# Nanobody swaps against the crAss001_48 related protein of Streptococcus equi

Target sequence: MMFKKRIKDGKNHAIITGGAGYKTEDNKMKPHQKRFVEEYRQLTQRLSKLDKMLKKYAQGTLGFEPDCPIRLLQEQRRVMSEYVDILEARAKFEGVDLE

Starting nanobody, numbered sequentially along the chain: QVQLQESGGGSVQAGGSLRLSCVASGSFSSIKITDWYRQAPGKQRELVAGIYKNGDIDYGDFVKGRFTISRDNAKNTVYLQMDSLKPEDTAVYYCAAGYRYTGPGGYDYWGHGTQVTVSS

This is the structural model for those sequences.
Amino acid sequence: MMFKKRIKDGKNHAIITGGAGYKTEDNKMKPHQKRFVEEYRQLTQRLSKLDKMLKKYAQGTLGFEPDCPIRLLQEQRRVMSEYVDILEARAKFEGVDLE
Amino acid sequence: QVQLQESGGGSVQAGGSLRLSCVASGSFSSIKITDWYRQAPGKQRELVAGIYKNGDIDYGDFVKGRFTISRDNAKNTVYLQMDSLKPEDTAVYYCAAGYRYTGPGGYDYWGHGTQVTVSS
Repeated sequence: MMFKKRIKDGKNHAIITGGAGYKTEDNKMKPHQKRFVEEYRQLTQRLSKLDKMLKKYAQGTLGFEPDCPIRLLQEQRRVMSEYVDILEARAKFEGVDLE
Repeated sequence: QVQLQESGGGSVQAGGSLRLSCVASGSFSSIKITDWYRQAPGKQRELVAGIYKNGDIDYGDFVKGRFTISRDNAKNTVYLQMDSLKPEDTAVYYCAAGYRYTGPGGYDYWGHGTQVTVSS
């Protein structure tokens, strides 16, 4: 039930918290939150690179032929995009700032 | 629901510059990609530039450093700075955006286009 709200009056130096990751004193993420953000960052970087390549392929301007069938790479893009959507949704529930 | 409005098009002499704007209304924070496309009469629509939510940028091969895409999240706006314009840049320029990483034709929203005309 209880995430205790940070008390903010002139005397709330003592922070009452029941939850990990509340960023009221030092504005820092916990280790697992840092790993979560890094996972998201790496995934979106890899996804944008894959999307760039697939766009060039569709335009006929990719300078090489991929080693994989293009439909498999398109499926990989779809799956990675869904995973990004899941990570973003989790961030909202877990109170993690992905930006 | 996102609506896209392009502006900044017009006529310019070769060597000139224009700055296009694509203003999004609605839930801009959910947009994963915003791209600029162009289509000249008798030609296929082609990618000019794109910007991803994570800040990654892509340009069409023909751009060769002449154009720069940028984003101002506070204004829900994506810009296309076009320098060293050539007559072959004459086209209708479209802004497109999507909630998913996807190629041409898979965008959820398109603007109505803005005309760019470059005279010699």

All structures and outcomes here came from computational prediction, not from an assay.

## Trial 1: tyrosine 52 to aspartate

The binder's Tyr52, in CDR2, packed against the target's Ser48, Asp51 and Lys52 and hydrogen-bonded to Asp51 and Lys55. Bearing aspartate there, the binder was predicted to bind far less strongly. No reliable pose emerged. Aspartate probably gave up the ring's packing while bringing negative charge near Asp51.

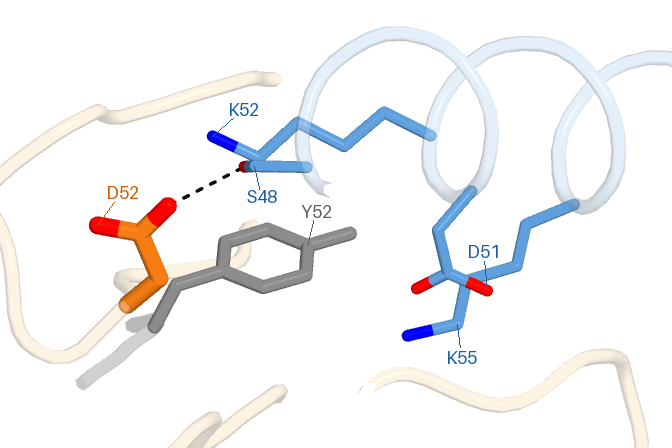
Tyrosine 52 (gray) to aspartate (orange), with the target's Ser48, Asp51, Lys52 and Lys55 in blue. Throughout, dashed lines are the polar contacts of just the one model drawn; the text goes by what most predictions agree on, which may be fewer bonds.

## Trial 2: threonine 102 to leucine

Thr102, in the binder's CDR3, only grazed the target's Asp51, Lys55 and Arg77. Leucine pushed predicted binding neither up nor down. Its backbone hydrogen-bonded to Arg77, and the binder's Arg100 formed a salt bridge with the target's Asp85, but neither brought a clear benefit.

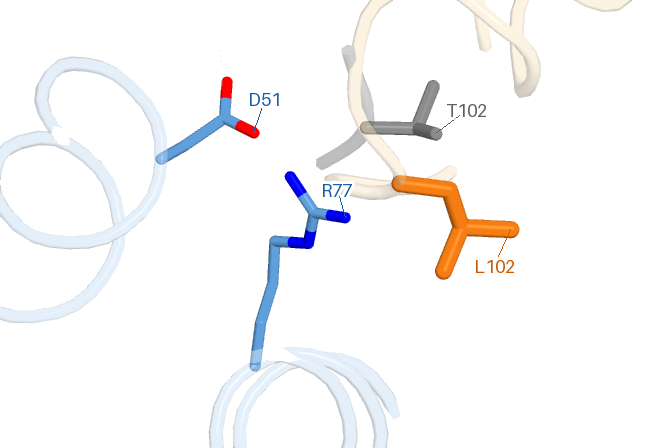
Threonine 102 to leucine, near the target's Asp51 and Arg77.

## Trial 3: tyrosine 52 to arginine

Arginine replaced the binder's ring that bonded to the target's Asp51 and Lys55. Compared with the current lead, it produced looser predicted binding. It packed against Ser48 and formed a salt bridge with Asp51, but sat near Lys55, where repulsion likely offset the gain.

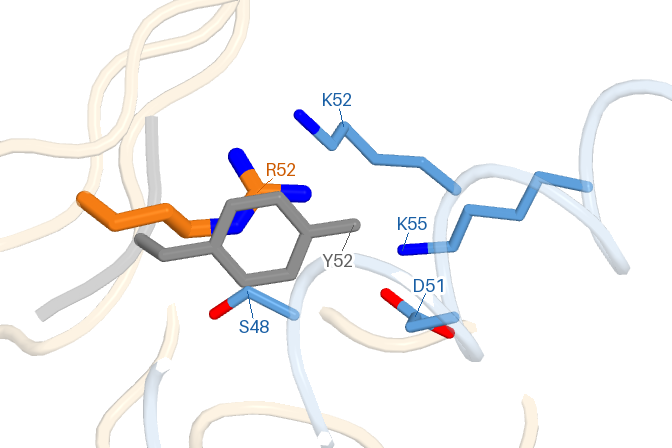
Tyrosine 52 to arginine, with the target's Ser48, Asp51, Lys52 and Lys55.

## Trial 4: threonine 102 to phenylalanine

The binder's lightly touching Thr102 became a large aromatic residue. Predicted binding held. The ring lay against the target's Arg77, and the binder's framework Leu47 gained a backbone hydrogen bond to the target's Gln59. Position 102 seemed to tolerate bulk without rewarding it.

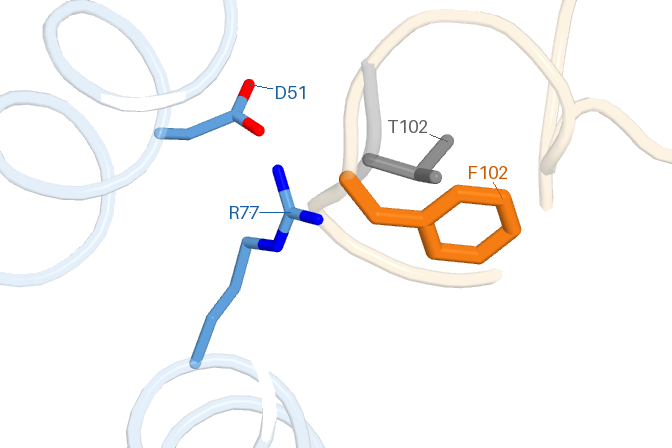
Threonine 102 to phenylalanine, near the target's Asp51 and Arg77.

## Trial 5: aspartate 56 to proline

The binder's Asp56, in CDR2, packed against and hydrogen-bonded to the target's Ser48. With proline, the binder was expected to bind far less strongly. Its placement became uncertain. Proline cannot make that side-chain bond and may also have distorted the loop.

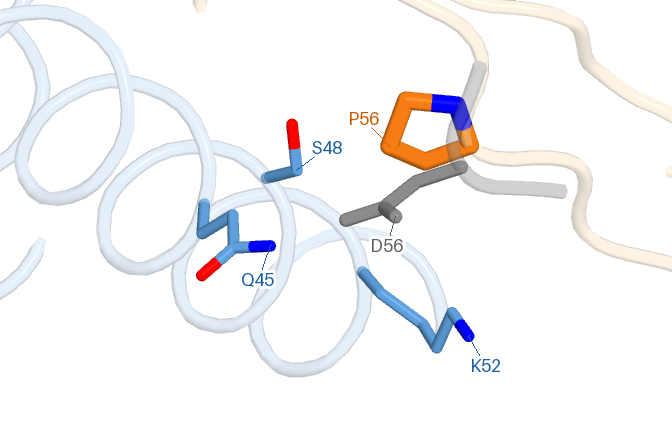
Aspartate 56 to proline, with the target's Gln45, Ser48 and Lys52.

## Trial 6: tyrosine 101 to asparagine

The binder's Tyr101, in CDR3, rested on the target's Leu47. Asparagine pushed predicted binding downward. It lay against Arg77 instead. The binder's Arg100 paired with Asp85 and its Pro104 met Gln74, while its Asp61 lost a salt bridge to Lys56. A small polar group probably could not replace the ring's hydrophobic contact.

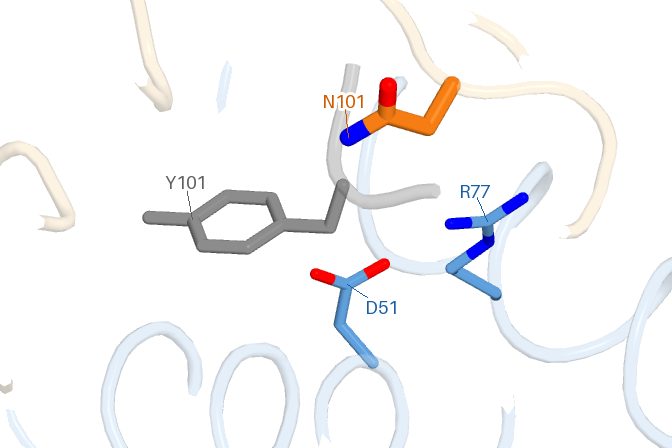
Tyrosine 101 to asparagine near the target's Asp51 and Arg77, with the old binder laid onto the new pose.

## Trial 7: tyrosine 101 to lysine

Lysine replaced the same binder ring on the target's Leu47. It produced far looser predicted binding than the current lead. No dependable complex formed, perhaps because a flexible, charged side chain suited that greasy contact poorly.

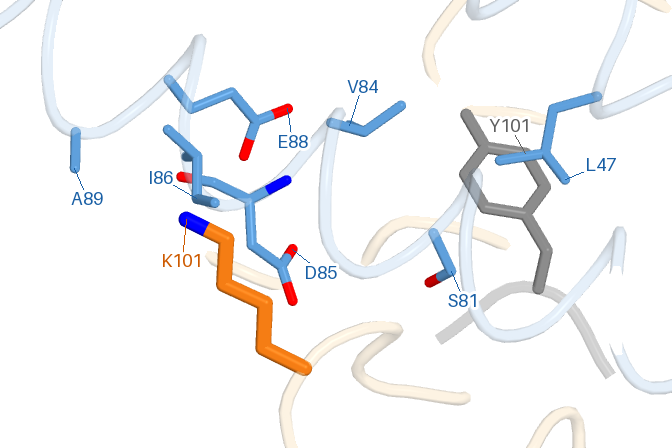
Tyrosine 101 to lysine, laid onto the earlier pose near the target's Leu47, Ser81, Val84 and Asp85.

## Trial 8: tyrosine 52 to histidine

Histidine took over from the binder's Tyr52, whose hydroxyl reached the target's Asp51 and Lys55. Predicted binding worsened sharply, and the pose was unresolved. The smaller ring may have been too short to bridge those residues.

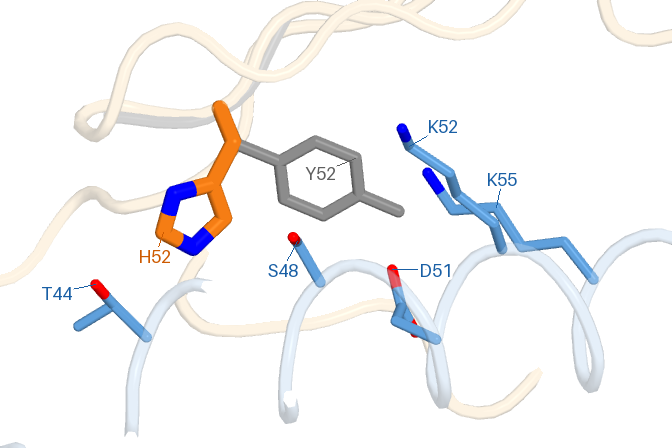
Tyrosine 52 to histidine, laid onto the earlier pose beside the target's Ser48, Asp51, Lys52 and Lys55.

## Trial 9: tyrosine 52 to tryptophan

A larger ring replaced the binder's Tyr52 against the target's Ser48, Asp51 and Lys52. Bearing tryptophan, the binder was predicted to bind much less strongly. It could not be placed with confidence. Aromatic character alone seemed insufficient without tyrosine's shape and hydroxyl.

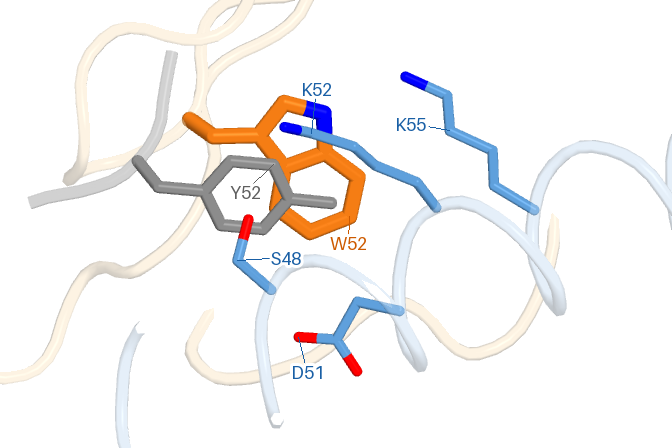
Tyrosine 52 to tryptophan, with the target's Ser48, Asp51, Lys52 and Lys55.

## Trial 10: arginine 100 to tryptophan

The binder's Arg100, in CDR3, only brushed the target's Ser81. Tryptophan drove computed binding downward. It packed against Thr44, Leu47 and Val84, but the binder lost three contacts: Tyr52 with Lys55, Asp61 with Lys56, and Tyr101 with Leu47. The new ring apparently displaced more useful interactions.

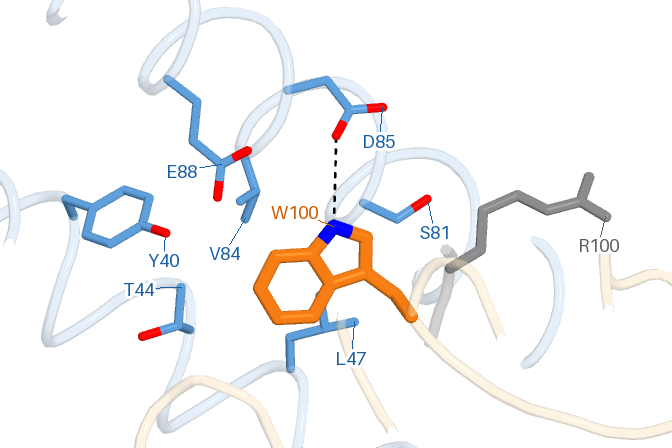
Arginine 100 to tryptophan, near the target's Thr44, Leu47, Ser81 and Val84.

## Trial 11: asparagine 54 to arginine

The binder's Asn54, in CDR2, hydrogen-bonded to the backbone of the target's Thr44. Against the current lead, arginine produced far looser predicted binding. No trustworthy pose remained. The long side chain probably could not reproduce that close contact with the helix.

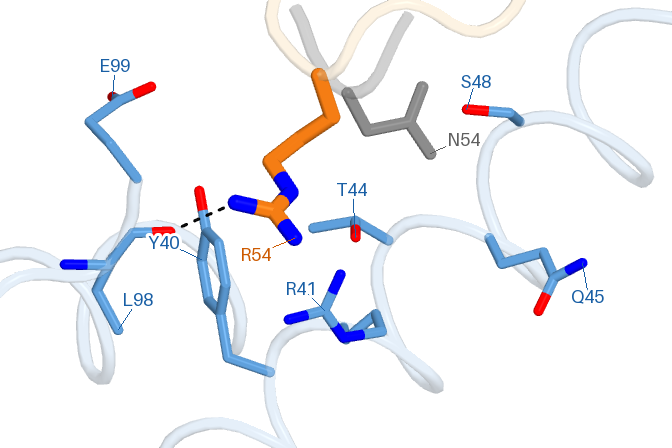
Asparagine 54 to arginine, near the target's Arg41, Thr44, Gln45 and Ser48.

## Trial 12: tyrosine 52 to lysine

Lysine replaced the binder's Tyr52 between the target's Asp51 and Lys55. Predicted binding worsened. Lysine packed against Ser48 and Asp51 and formed a salt bridge with the latter but, like arginine, probably repelled Lys55. The binder's Arg100 paired with Asp85, yet its Asp58 approached the like-charged Asp51, and its Asn54 and Ile57 lost hydrogen bonds to Thr44 and Lys52.

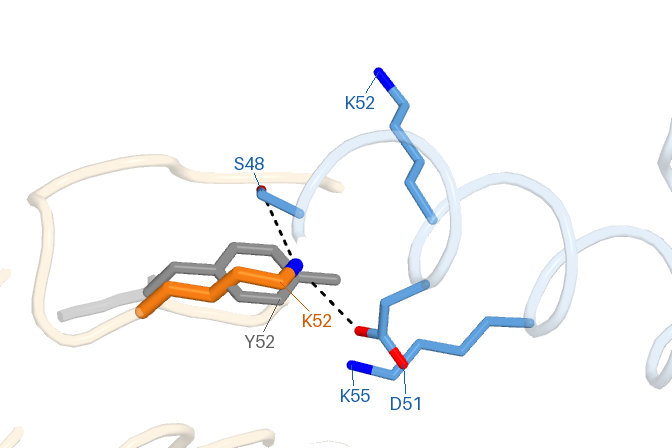
Tyrosine 52 to lysine, with the target's Ser48, Asp51, Lys52 and Lys55.

## Trial 13: glycine 98 to alanine

The binder's Gly98, in CDR3, had no lasting contact with the target. Bearing alanine, the binder was predicted to bind more strongly, and it became the current lead. Alanine made no steady contact either. The binder's Arg100 paired with Asp85, but that bridge had also appeared without any improvement, so it was an incomplete explanation. Alanine may have stiffened the loop.

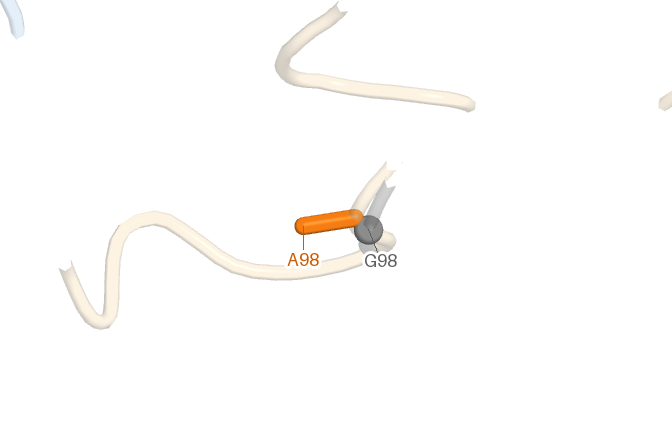
Glycine 98 to alanine, with no target residue close enough to draw.

## Trial 14: tyrosine 101 to leucine

In the current lead, the binder's Tyr101 packed against the target's Leu47, Ser48 and Ser81. Leucine pushed predicted binding downward. It touched Leu47, Asp51 and Arg77, and its backbone bonded to Ser81, while the binder's Asp58 lost a salt bridge with Lys56. Hydrophobicity alone seemed a poor substitute for the broad ring.

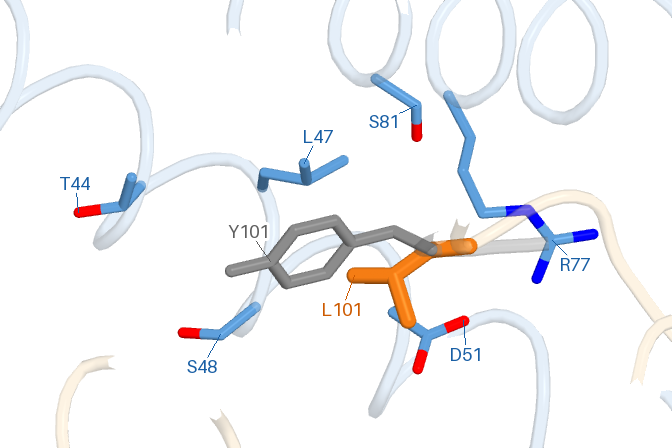
Tyrosine 101 to leucine, near the target's Leu47, Ser48, Asp51, Arg77 and Ser81.

## Trial 15: tyrosine 99 to leucine

The binder's Tyr99, in CDR3, did not consistently touch the target. Compared with the current lead, leucine produced tighter predicted binding and was carried forward alongside Ala98. It also lacked steady target contacts, but the binder's Asn54 gained a hydrogen bond to Ser48 and its Asp56 a salt bridge with Lys52. The effect was presumably indirect, perhaps a better seating of CDR2.

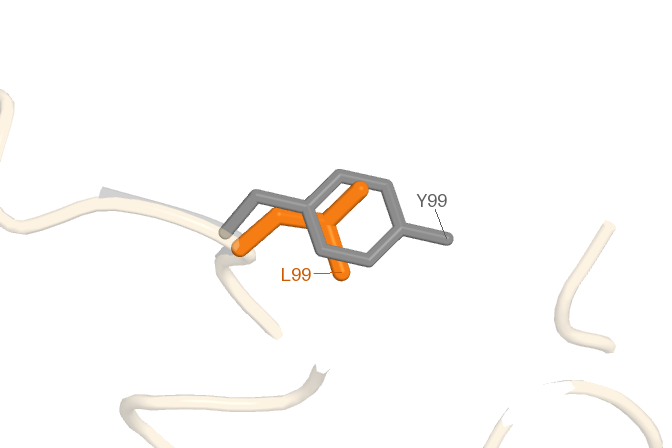
Tyrosine 99 to leucine, with no target residue near enough to show.

## Trial 16: tyrosine 59 to tryptophan

The binder's Tyr59, in CDR2, made a backbone hydrogen bond to the target's Lys56. With tryptophan, predicted binding worsened. That bond survived, and the ring met the target's Asn12 and His13. The binder's Ile51 and Ile57 touched Ile16 and Ala14, and its Asp58 paired with Lys55, but its Leu47 lost the bond to Gln59. These mostly added contacts did not readily explain the decline.

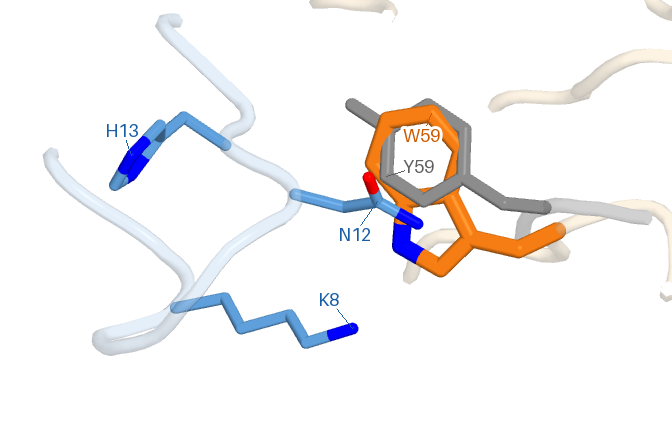
Tyrosine 59 to tryptophan near the target's Lys8, Asn12 and His13, with the old binder laid onto the new pose.

## Trial 17: tyrosine 52 to aspartate

This swap returned in the binder carrying Ala98 and Leu99, where Tyr52 still bonded to the target's Asp51 and Lys55. The variant was predicted to bind far less strongly. The pose shifted, with aspartate hydrogen-bonding to Ser48. The binder's Asp35 traded Lys55 for Lys52, its Leu47 met Lys52, its Asp56 bonded to Gln45, and its Asn54 lost both hydrogen bonds. Tyrosine had apparently held CDR2 in register.

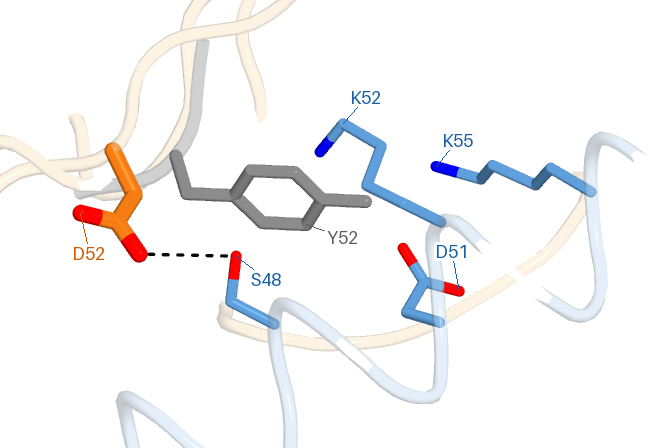
Tyrosine 52 to aspartate, beside the target's Ser48, Asp51, Lys52 and Lys55.

## Trial 18: tyrosine 52 to glycine

Glycine removed the binder's side chain that lay against the target's Ser48, Asp51 and Lys52. This pushed predicted binding steeply downward and left no credible pose. Since glycine added neither charge nor bulk, losing tyrosine's contacts was probably damaging in itself.

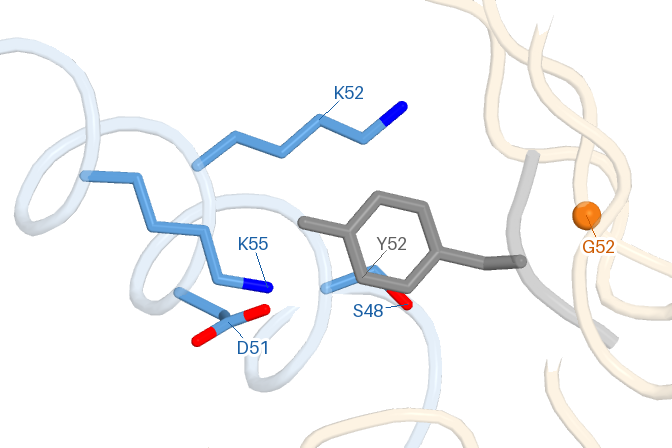
Tyrosine 52 to glycine, with the target's Ser48, Asp51, Lys52 and Lys55.

## Trial 19: aspartate 58 to proline

The binder's Asp58, in CDR2, packed against the target's Lys52 and formed a salt bridge with Lys56. Proline produced far looser predicted binding than the current lead. The binder had no well-defined placement. Proline removed the charge and may have disturbed the neighboring backbone bonds.

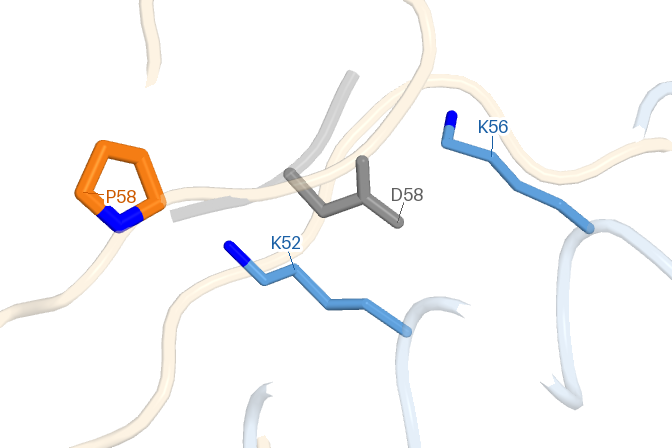
Aspartate 58 to proline, laid onto the earlier pose near the target's Lys52 and Lys56.

## The final design

The best design combined glycine 98 to alanine with tyrosine 99 to leucine. Its interface was modelled with confidence, and its predicted binding far exceeded that of the starting nanobody.

Final sequence: QVQLQESGGGSVQAGGSLRLSCVASGSFSSIKITDWYRQAPGKQRELVAGIYKNGDIDYGDFVKGRFTISRDNAKNTVYLQMDSLKPEDTAVYYCAAALRYTGPGGYDYWGHGTQVTVSS

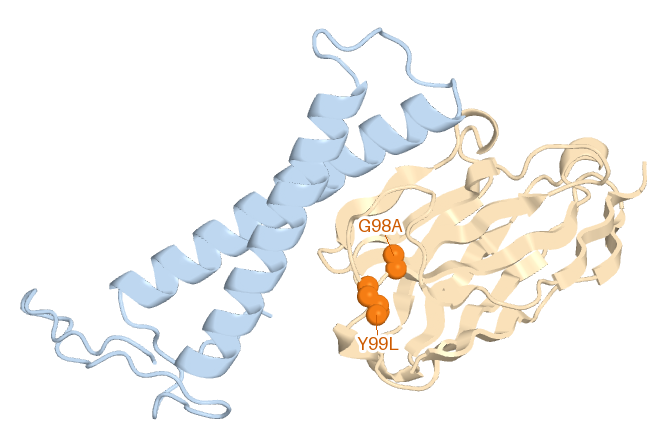
The final complex, with the target in pale blue, the binder in pale orange and the changed side chains as orange spheres.

## What the target wants from a binder

The predictions favored a CDR2 fitted closely to the target's helix from Thr44 to Lys56. The binder's position 52 needed tyrosine, whose ring supplied packing and whose neutral hydroxyl bridged the oppositely charged Asp51 and Lys55. A short polar Asn54 suited Thr44 and Ser48. The binder's Asp35, Asp56, Asp58 and Asp61 matched the target's Lys52, Lys55 and Lys56, supported by backbone bonds from binder residues 47, 57 and 59.

Elsewhere, the models favored the binder's Tyr101 against the target's Leu47, with the binder's Lys32 and Arg100 facing Glu88 and Asp85. Position 102 accepted larger hydrophobic residues without benefit. The predicted gains came from Ala98 and Leu99, neither in steady contact with the target.

The predictions argued against replacing either key tyrosine, and against proline at 56 or 58, arginine at 54, and tryptophan at 59 or 100.